The antibody Fv in this study covered a surface of helices and adjoining loops on CutA, the divalent-cation tolerance protein of Pseudoalteromonas. The heavy chain faced an acidic stretch where a helix ran out into a loop, while the light chain lay along another helix that mixed polar and nonpolar side chains. All structures and effects on binding described here were computed, and none was measured.

The target sequence: MQLNEHTLGSKLSFDTIWAQRNSRQNTMSTPYRLVMTTCDSKDNAKHIAAHLVLNKLAACVNILPQLESIYMWQGEVTQSDEFKLLIKTKSALVNDVIEVIQTEHSYDVPEVQVIEITDGAQQYFNWMEEVLN

The starting Fv: VH: QVQLVQSGAEVKKPGSSVKVSCKASGYTISDQRMHWVRQAPGQGLEWIGYIIYSRGRLEYNQNFKDKATITADESTNTAYMELSSLRSEDTAFYFCARIKPASSYWGQGTTVTVSS VL: DIQLTQSPSSLSASVGDRVTMSCKSSQSLLLVVIGRNYLAWYQQKPGKAPKLLIYWASKLESGVPSRFSGSGSGTDFTLTISSLQPEDIATYYCHQHYSGHTFGGGTKLEIK

Antibody residues carry the prefix H: or L: for the heavy or light chain, and target residues have none. Numbering runs sequentially along each chain.

At the outset, H:Arg33, H:Arg55, H:Arg57 and H:Arg98 formed salt bridges across the acidic stretch from Asp96 to Asp108, and H:Lys100 hydrogen-bonded to its backbone. The light chain spanned Asp43 to Leu54, with L:Tyr38 and L:Trp56 joining H:Pro101 around His47. Each variant was compared with the template, the best design up to that point.

The double mutation L:Arg36Lys/L:Tyr38Asn produced a large predicted loss of binding. In CDR-L1, the arginine had paired with Asp43, and the tyrosine had both packed against His47 and hydrogen-bonded to it. Lysine retains the charge, whereas asparagine lacks the reach and flat surface of a ring. The variant could not be placed reliably on the target, however, and the effects of its mutations could not be separated.

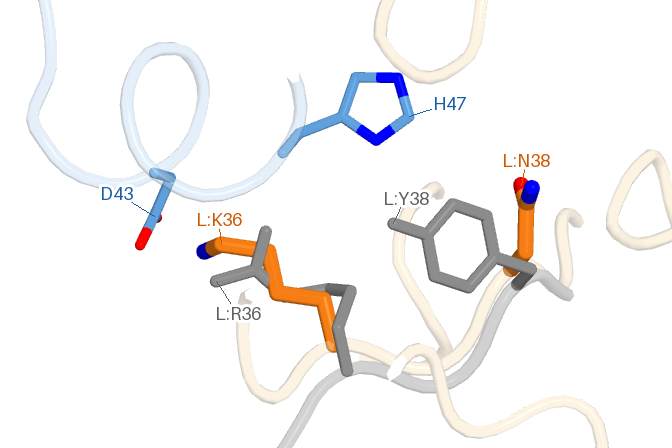
L:Arg36Lys/L:Tyr38Asn overlaid on the template's pose near Asp43 and His47, with old side chains gray, new ones orange and target residues blue. The close-ups each come from a single predicted structure, whose polar contacts are dashed; the text counts only contacts that most of the models share.

H:Arg57Lys left predicted binding about the same. This CDR-H2 arginine had bridged Asp96 and Glu99 while resting against the latter, and lysine kept only the salt bridge to Glu99. A positive charge near Glu99 was apparently sufficient, but the template was retained.

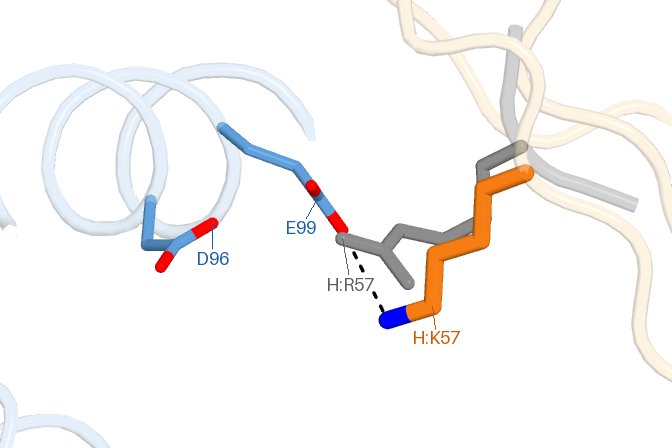
H:Arg57Lys beside target residues Asp96 and Glu99.

H:Tyr27Asp was predicted to impair binding severely. The CDR-H1 tyrosine had only grazed Asp108, too little contact to explain the result, and the variant yielded no dependable model of the complex. A new carboxylate may have been repelled by the acidic surface, or the ring may have supported the shape of its own loop.

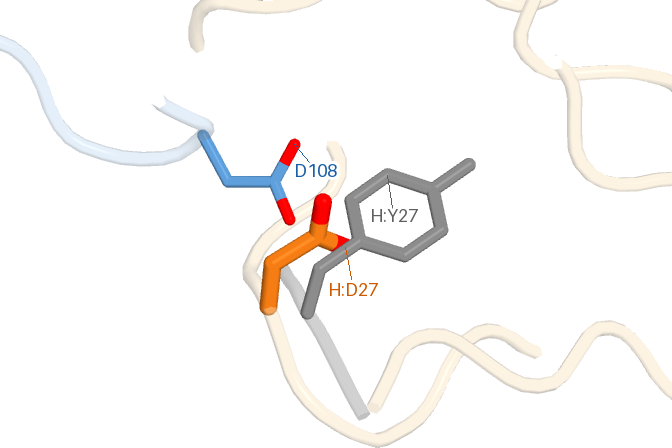
H:Tyr27Asp with target residue Asp108.

A large predicted loss followed H:Arg33Leu/H:Arg98Gln. H:Arg33 had lain against Thr103 and paired with Glu104, while H:Arg98 had paired with Asp108. Neither neutral replacement can form a salt bridge, and the position of the Fv became uncertain. At least one of these arginines therefore seemed important.

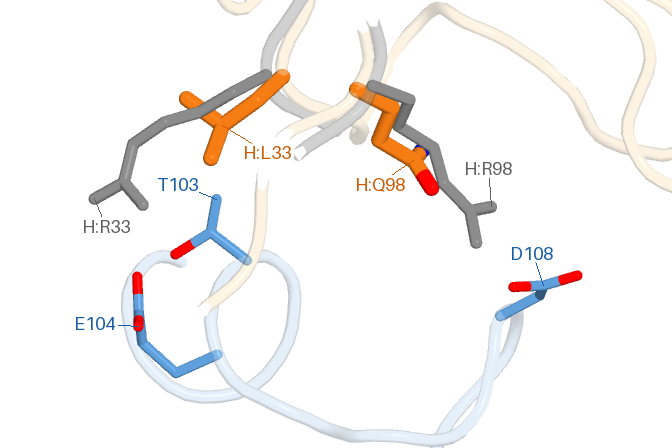
H:Arg33Leu/H:Arg98Gln overlaid on the template's pose, with target residues Thr103, Glu104 and Asp108.

H:Ile52Val/H:Lys100Arg was predicted to diminish binding. The shorter valine still touched Thr103 but no longer reached Glu99. In CDR-H3, lysine had donated hydrogen bonds to the backbone of Gln102, Thr103 and His105, whereas arginine turned to the Tyr107 backbone and a salt bridge with Asp108. H:Arg55 also gained contact with Ile98. A compact ammonium group suits the carbonyls exposed at the end of a helix, so losing that arrangement was a plausible cost, although the valine may have contributed.

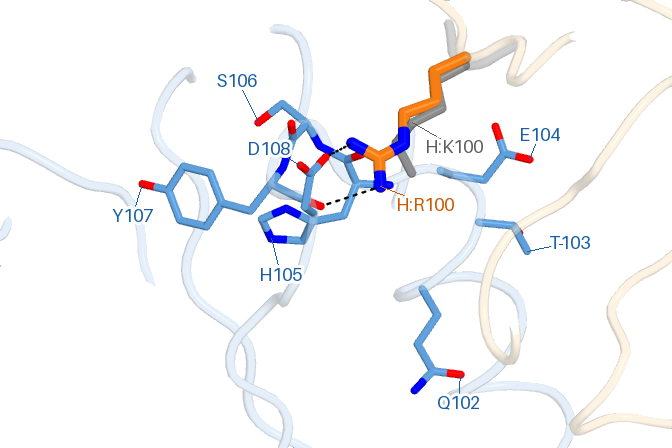
H:Lys100Arg beside the target segment from Gln102 to Asp108.

H:Arg55Ser brought a predicted gain. Arginine had formed a salt bridge with Glu99, hydrogen-bonded to the Asn95 backbone and leaned on both residues. Serine simply hydrogen-bonded to Glu99, and elsewhere H:Asp31 lost its hydrogen bond to Gln102. The contacts alone did not explain the gain, but a short side chain may have been cheaper to immobilize, or may have eased charge crowding beside H:Arg57. This variant became the template.

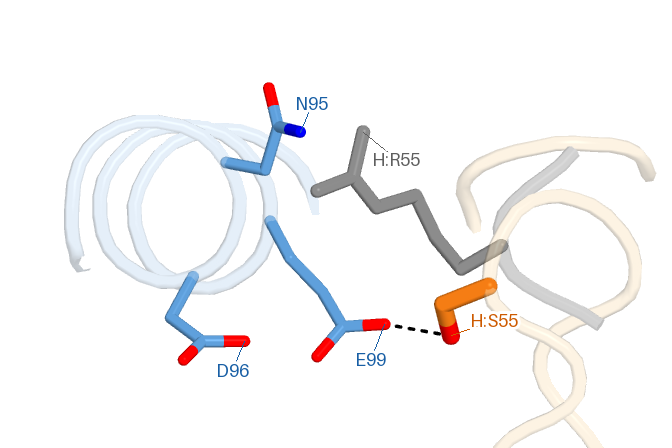
H:Arg55Ser with target residues Asn95, Asp96 and Glu99.

L:Leu31Lys was predicted to diminish binding sharply. The leucine had made a hydrophobic contact with Leu54, and with lysine no trustworthy arrangement of the complex emerged. Setting a charge against a nonpolar partner probably carried a desolvation cost that nothing repaid.

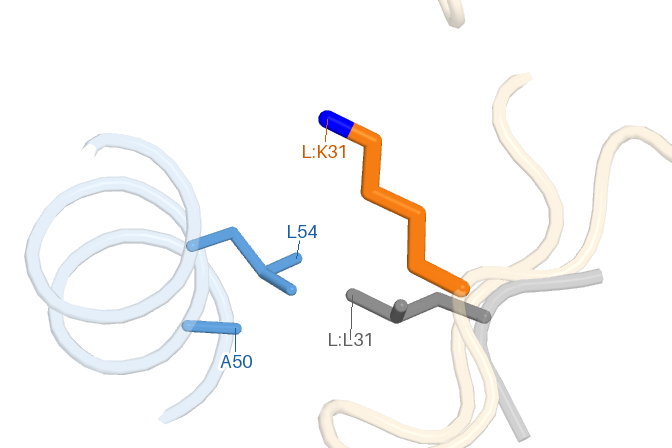
L:Leu31Lys overlaid on the template's pose, near target residues Ala50 and Leu54.

L:Arg36Leu was predicted to improve binding. In the template, arginine had engaged Asp43 through packing, a salt bridge and a hydrogen bond to its backbone. Leucine gave up the polar interactions but fitted against both Asp43 and His47, and the backbone of L:Ile34 acquired a hydrogen bond to Lys46. A closer fit along the helix seemed to outweigh the ion pair, a type of contact often worth little when exposed to water. The mutation was carried forward.

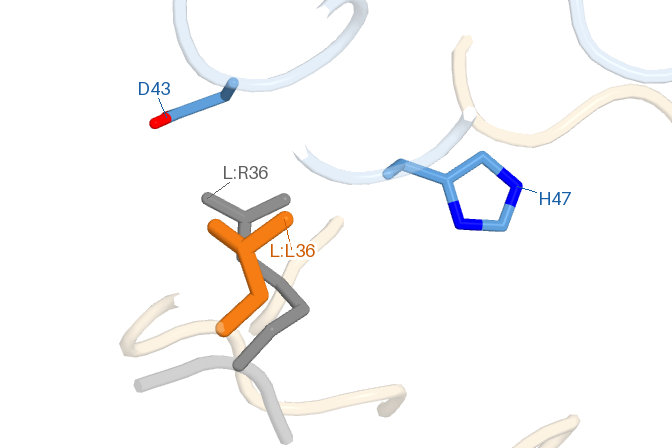
L:Arg36Leu with target residues Asp43 and His47.

With L:Ser99Asp, predicted binding was essentially unchanged. Neither residue at this CDR-L3 position made lasting contact with CutA, so the added charge presumably lay too far away to matter. It was not adopted.

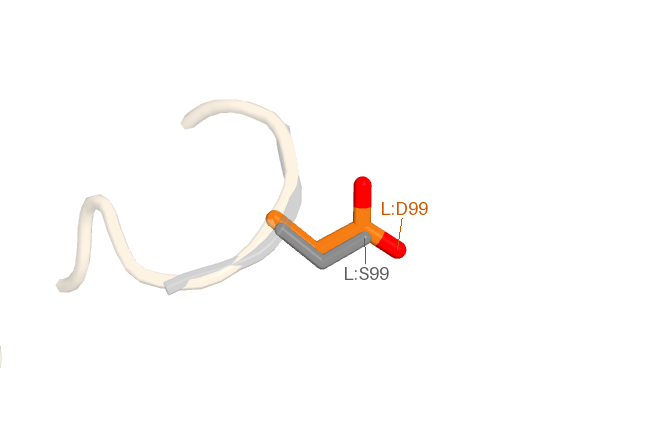
L:Ser99Asp, with no target residue near enough to be drawn.

H:Ile52Phe made little difference to predicted binding. The ring lay against Glu99 and Thr103, as isoleucine had. H:Gln32 picked up a hydrogen bond to the Asp108 backbone and H:Arg57 settled against Glu99, without evident benefit. The site appeared to have room for a larger nonpolar group, but the template kept isoleucine.

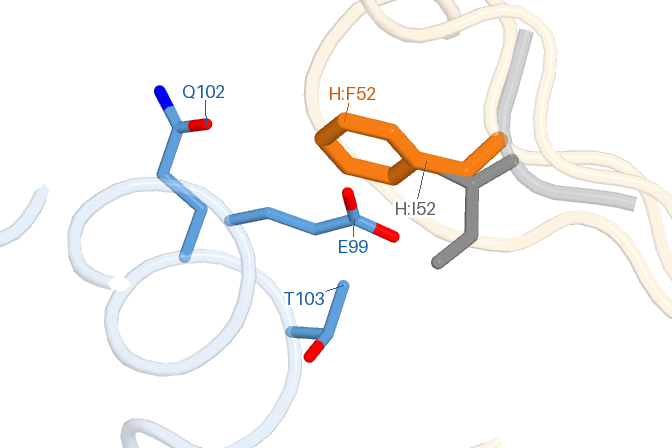
H:Ile52Phe with target residues Glu99, Gln102 and Thr103.

The variant H:Asp31Thr/L:Leu36Phe was predicted to bind about as well as the template. Threonine preserved the aspartate's contact with Gln102, and phenylalanine added Lys46 to the leucine's partners, Asp43 and His47. Unless opposing effects cancelled, both positions tolerated replacements that maintained their packing. Neither mutation was kept.

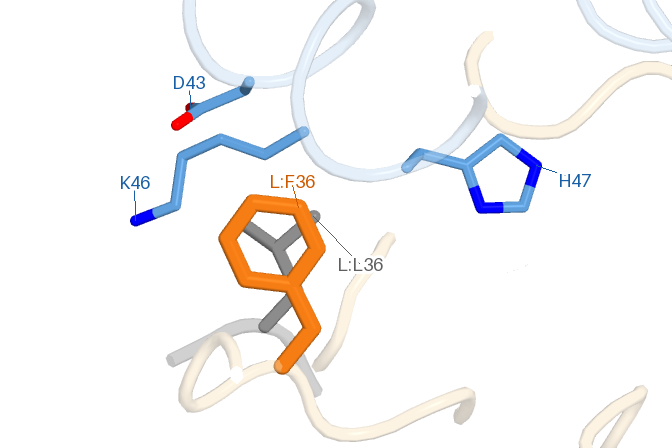
L:Leu36Phe with target residues Asp43, Lys46 and His47.

L:Tyr38Thr caused a large predicted loss. Tyrosine had offered His47 both a ring surface and a hydrogen bond, whereas threonine made no persistent contact with the target. The disturbance spread: L:Leu31 parted from Leu54, and H:Ile52 and H:Lys100 lost their hold on Thr103, although the lysine gained contact with His105. The tyrosine thus seemed to help seat both chains, which could also account for the earlier variant carrying asparagine here.

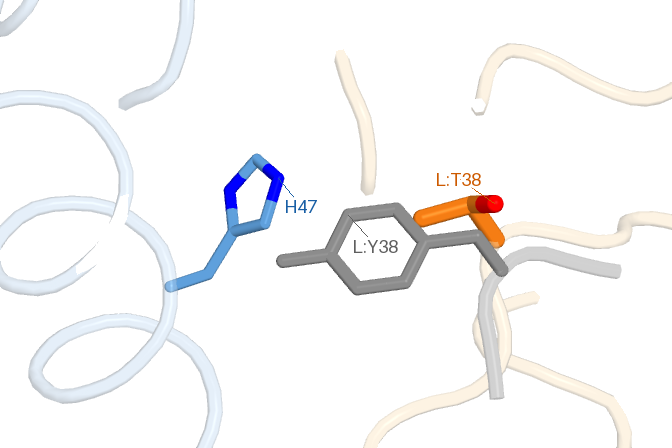
L:Tyr38Thr beside target residue His47.

H:Ser55Leu was predicted to impair binding. Nonpolar contact with Glu99 replaced the serine's hydrogen bond. Glu99 bonded to H:Ser54 instead and lay close to the like-charged H:Asp31, while H:Ile52 lost touch with it. H:Arg33 also came off Thr103, and H:Arg57 lost its salt bridge to Asp96. Since serine had outperformed both arginine and leucine, a small polar residue probably accommodated this network best.

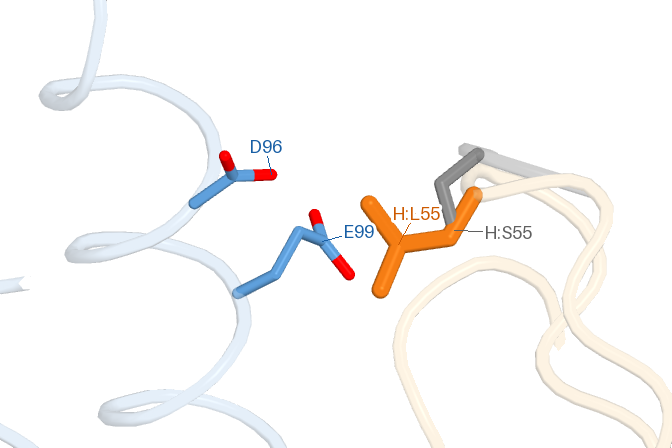
H:Ser55Leu with target residues Asp96 and Glu99.

H:Ala102Glu/H:Ser103Asn was predicted to boost binding. Neither of the original CDR-H3 residues had engaged the target consistently. The glutamate now hydrogen-bonded to Ser41, Ser106 and the backbone of Asn44, against which it also packed, while the asparagine bonded to the Ser106 backbone. Hydroxyls and backbone amides are good partners for a carboxylate, and the new bonds apparently outweighed repulsion from nearby Asp40. The individual contributions were not resolved, and both mutations entered the template.

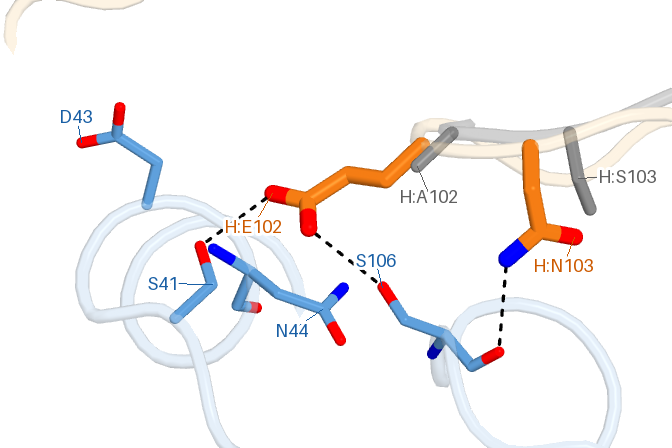
H:Ala102Glu/H:Ser103Asn with target residues Ser41, Asp43, Asn44 and Ser106.

For L:Trp56Pro, the result was a large predicted loss. The CDR-L2 tryptophan had covered Asp43 and His47, and the proline variant had no well-defined position on the target. Proline removes the broad indole surface and also constrains the backbone, so lost packing, a distorted loop or both may have been responsible.

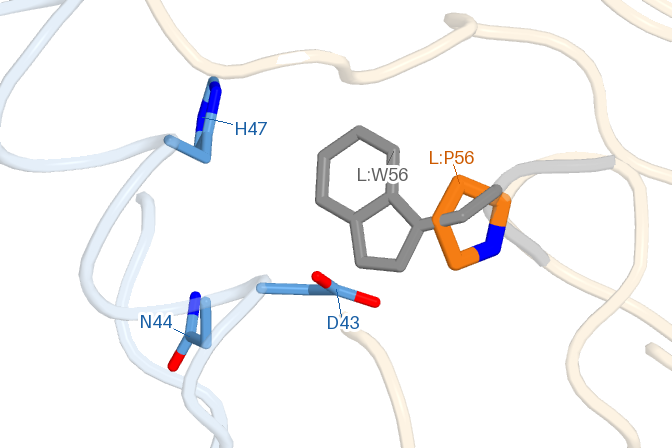
L:Trp56Pro overlaid on the template's pose, with target residues Asp43, Asn44 and His47.

H:Pro101Leu was predicted to diminish binding. Proline had touched both His47 and Glu104, linking the two helices, but leucine retained only His47. H:Glu102 also lost its hydrogen bond to Ser106, and L:Leu36 drew away from His47. The compact, rigid ring had probably held CDR-H3 in a shape that suited its neighbors.

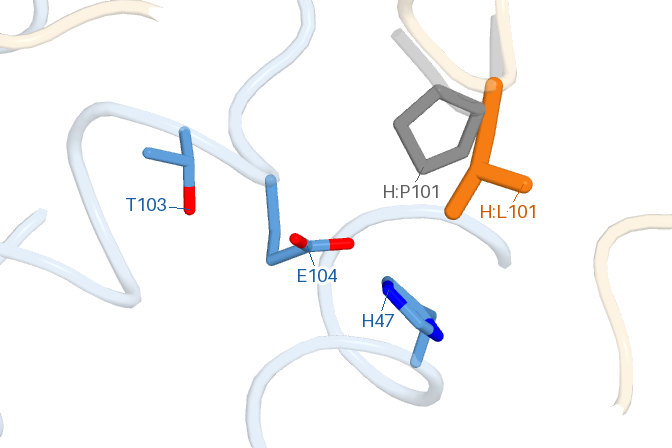
H:Pro101Leu with target residues His47, Thr103 and Glu104.

The best design was therefore H:Arg55Ser/H:Ala102Glu/H:Ser103Asn/L:Arg36Leu. It showed a large predicted gain over the starting Fv, and its interface was modelled with confidence.

Its sequence: VH: QVQLVQSGAEVKKPGSSVKVSCKASGYTISDQRMHWVRQAPGQGLEWIGYIIYSSGRLEYNQNFKDKATITADESTNTAYMELSSLRSEDTAFYFCARIKPENSYWGQGTTVTVSS VL: DIQLTQSPSSLSASVGDRVTMSCKSSQSLLLVVIGLNYLAWYQQKPGKAPKLLIYWASKLESGVPSRFSGSGSGTDFTLTISSLQPEDIATYYCHQHYSGHTFGGGTKLEIK

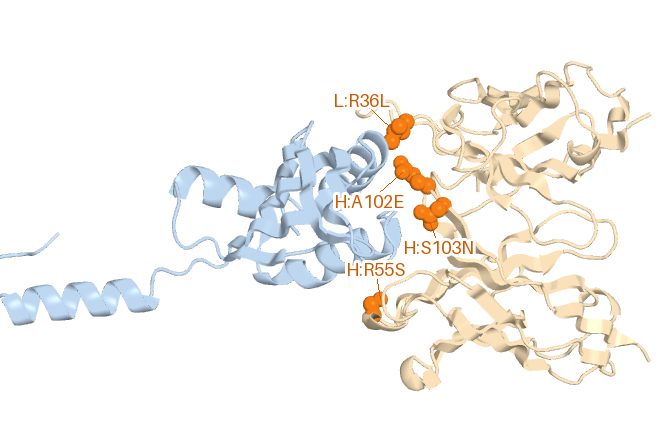
The whole final complex, with CutA pale blue, the Fv pale orange and the side chains that differ from the start as orange spheres.

Taken together, the predictions favored a binder that enclosed His47 with aromatic side chains at L:38 and L:56 and a proline at H:101. Along the same helix they favored nonpolar residues, with leucine at L:31 facing Leu54 and leucine, or apparently phenylalanine, at L:36. On the acidic stretch, the preferred designs kept arginines at H:33 and H:98 for Glu104 and Asp108, and lysine at H:100 for the backbone carbonyls, although these positions were tested only in double mutations. Glu99 was best served by a small hydrogen-bonding residue at H:55, arginine or lysine at H:57, and isoleucine or phenylalanine at H:52. Glutamate at H:102 and asparagine at H:103 together extended the polar network to Ser41, Asn44 and Ser106.

The predictions argued against removing the rings around His47, neutralizing H:33 and H:98 together, placing bulk at H:55, or introducing a positive charge at L:31 or an aspartate at H:27. Despite the target's acidity, a salt bridge was not always the preferred contact: at H:55 and L:36, a smaller neutral side chain was predicted to serve better than arginine.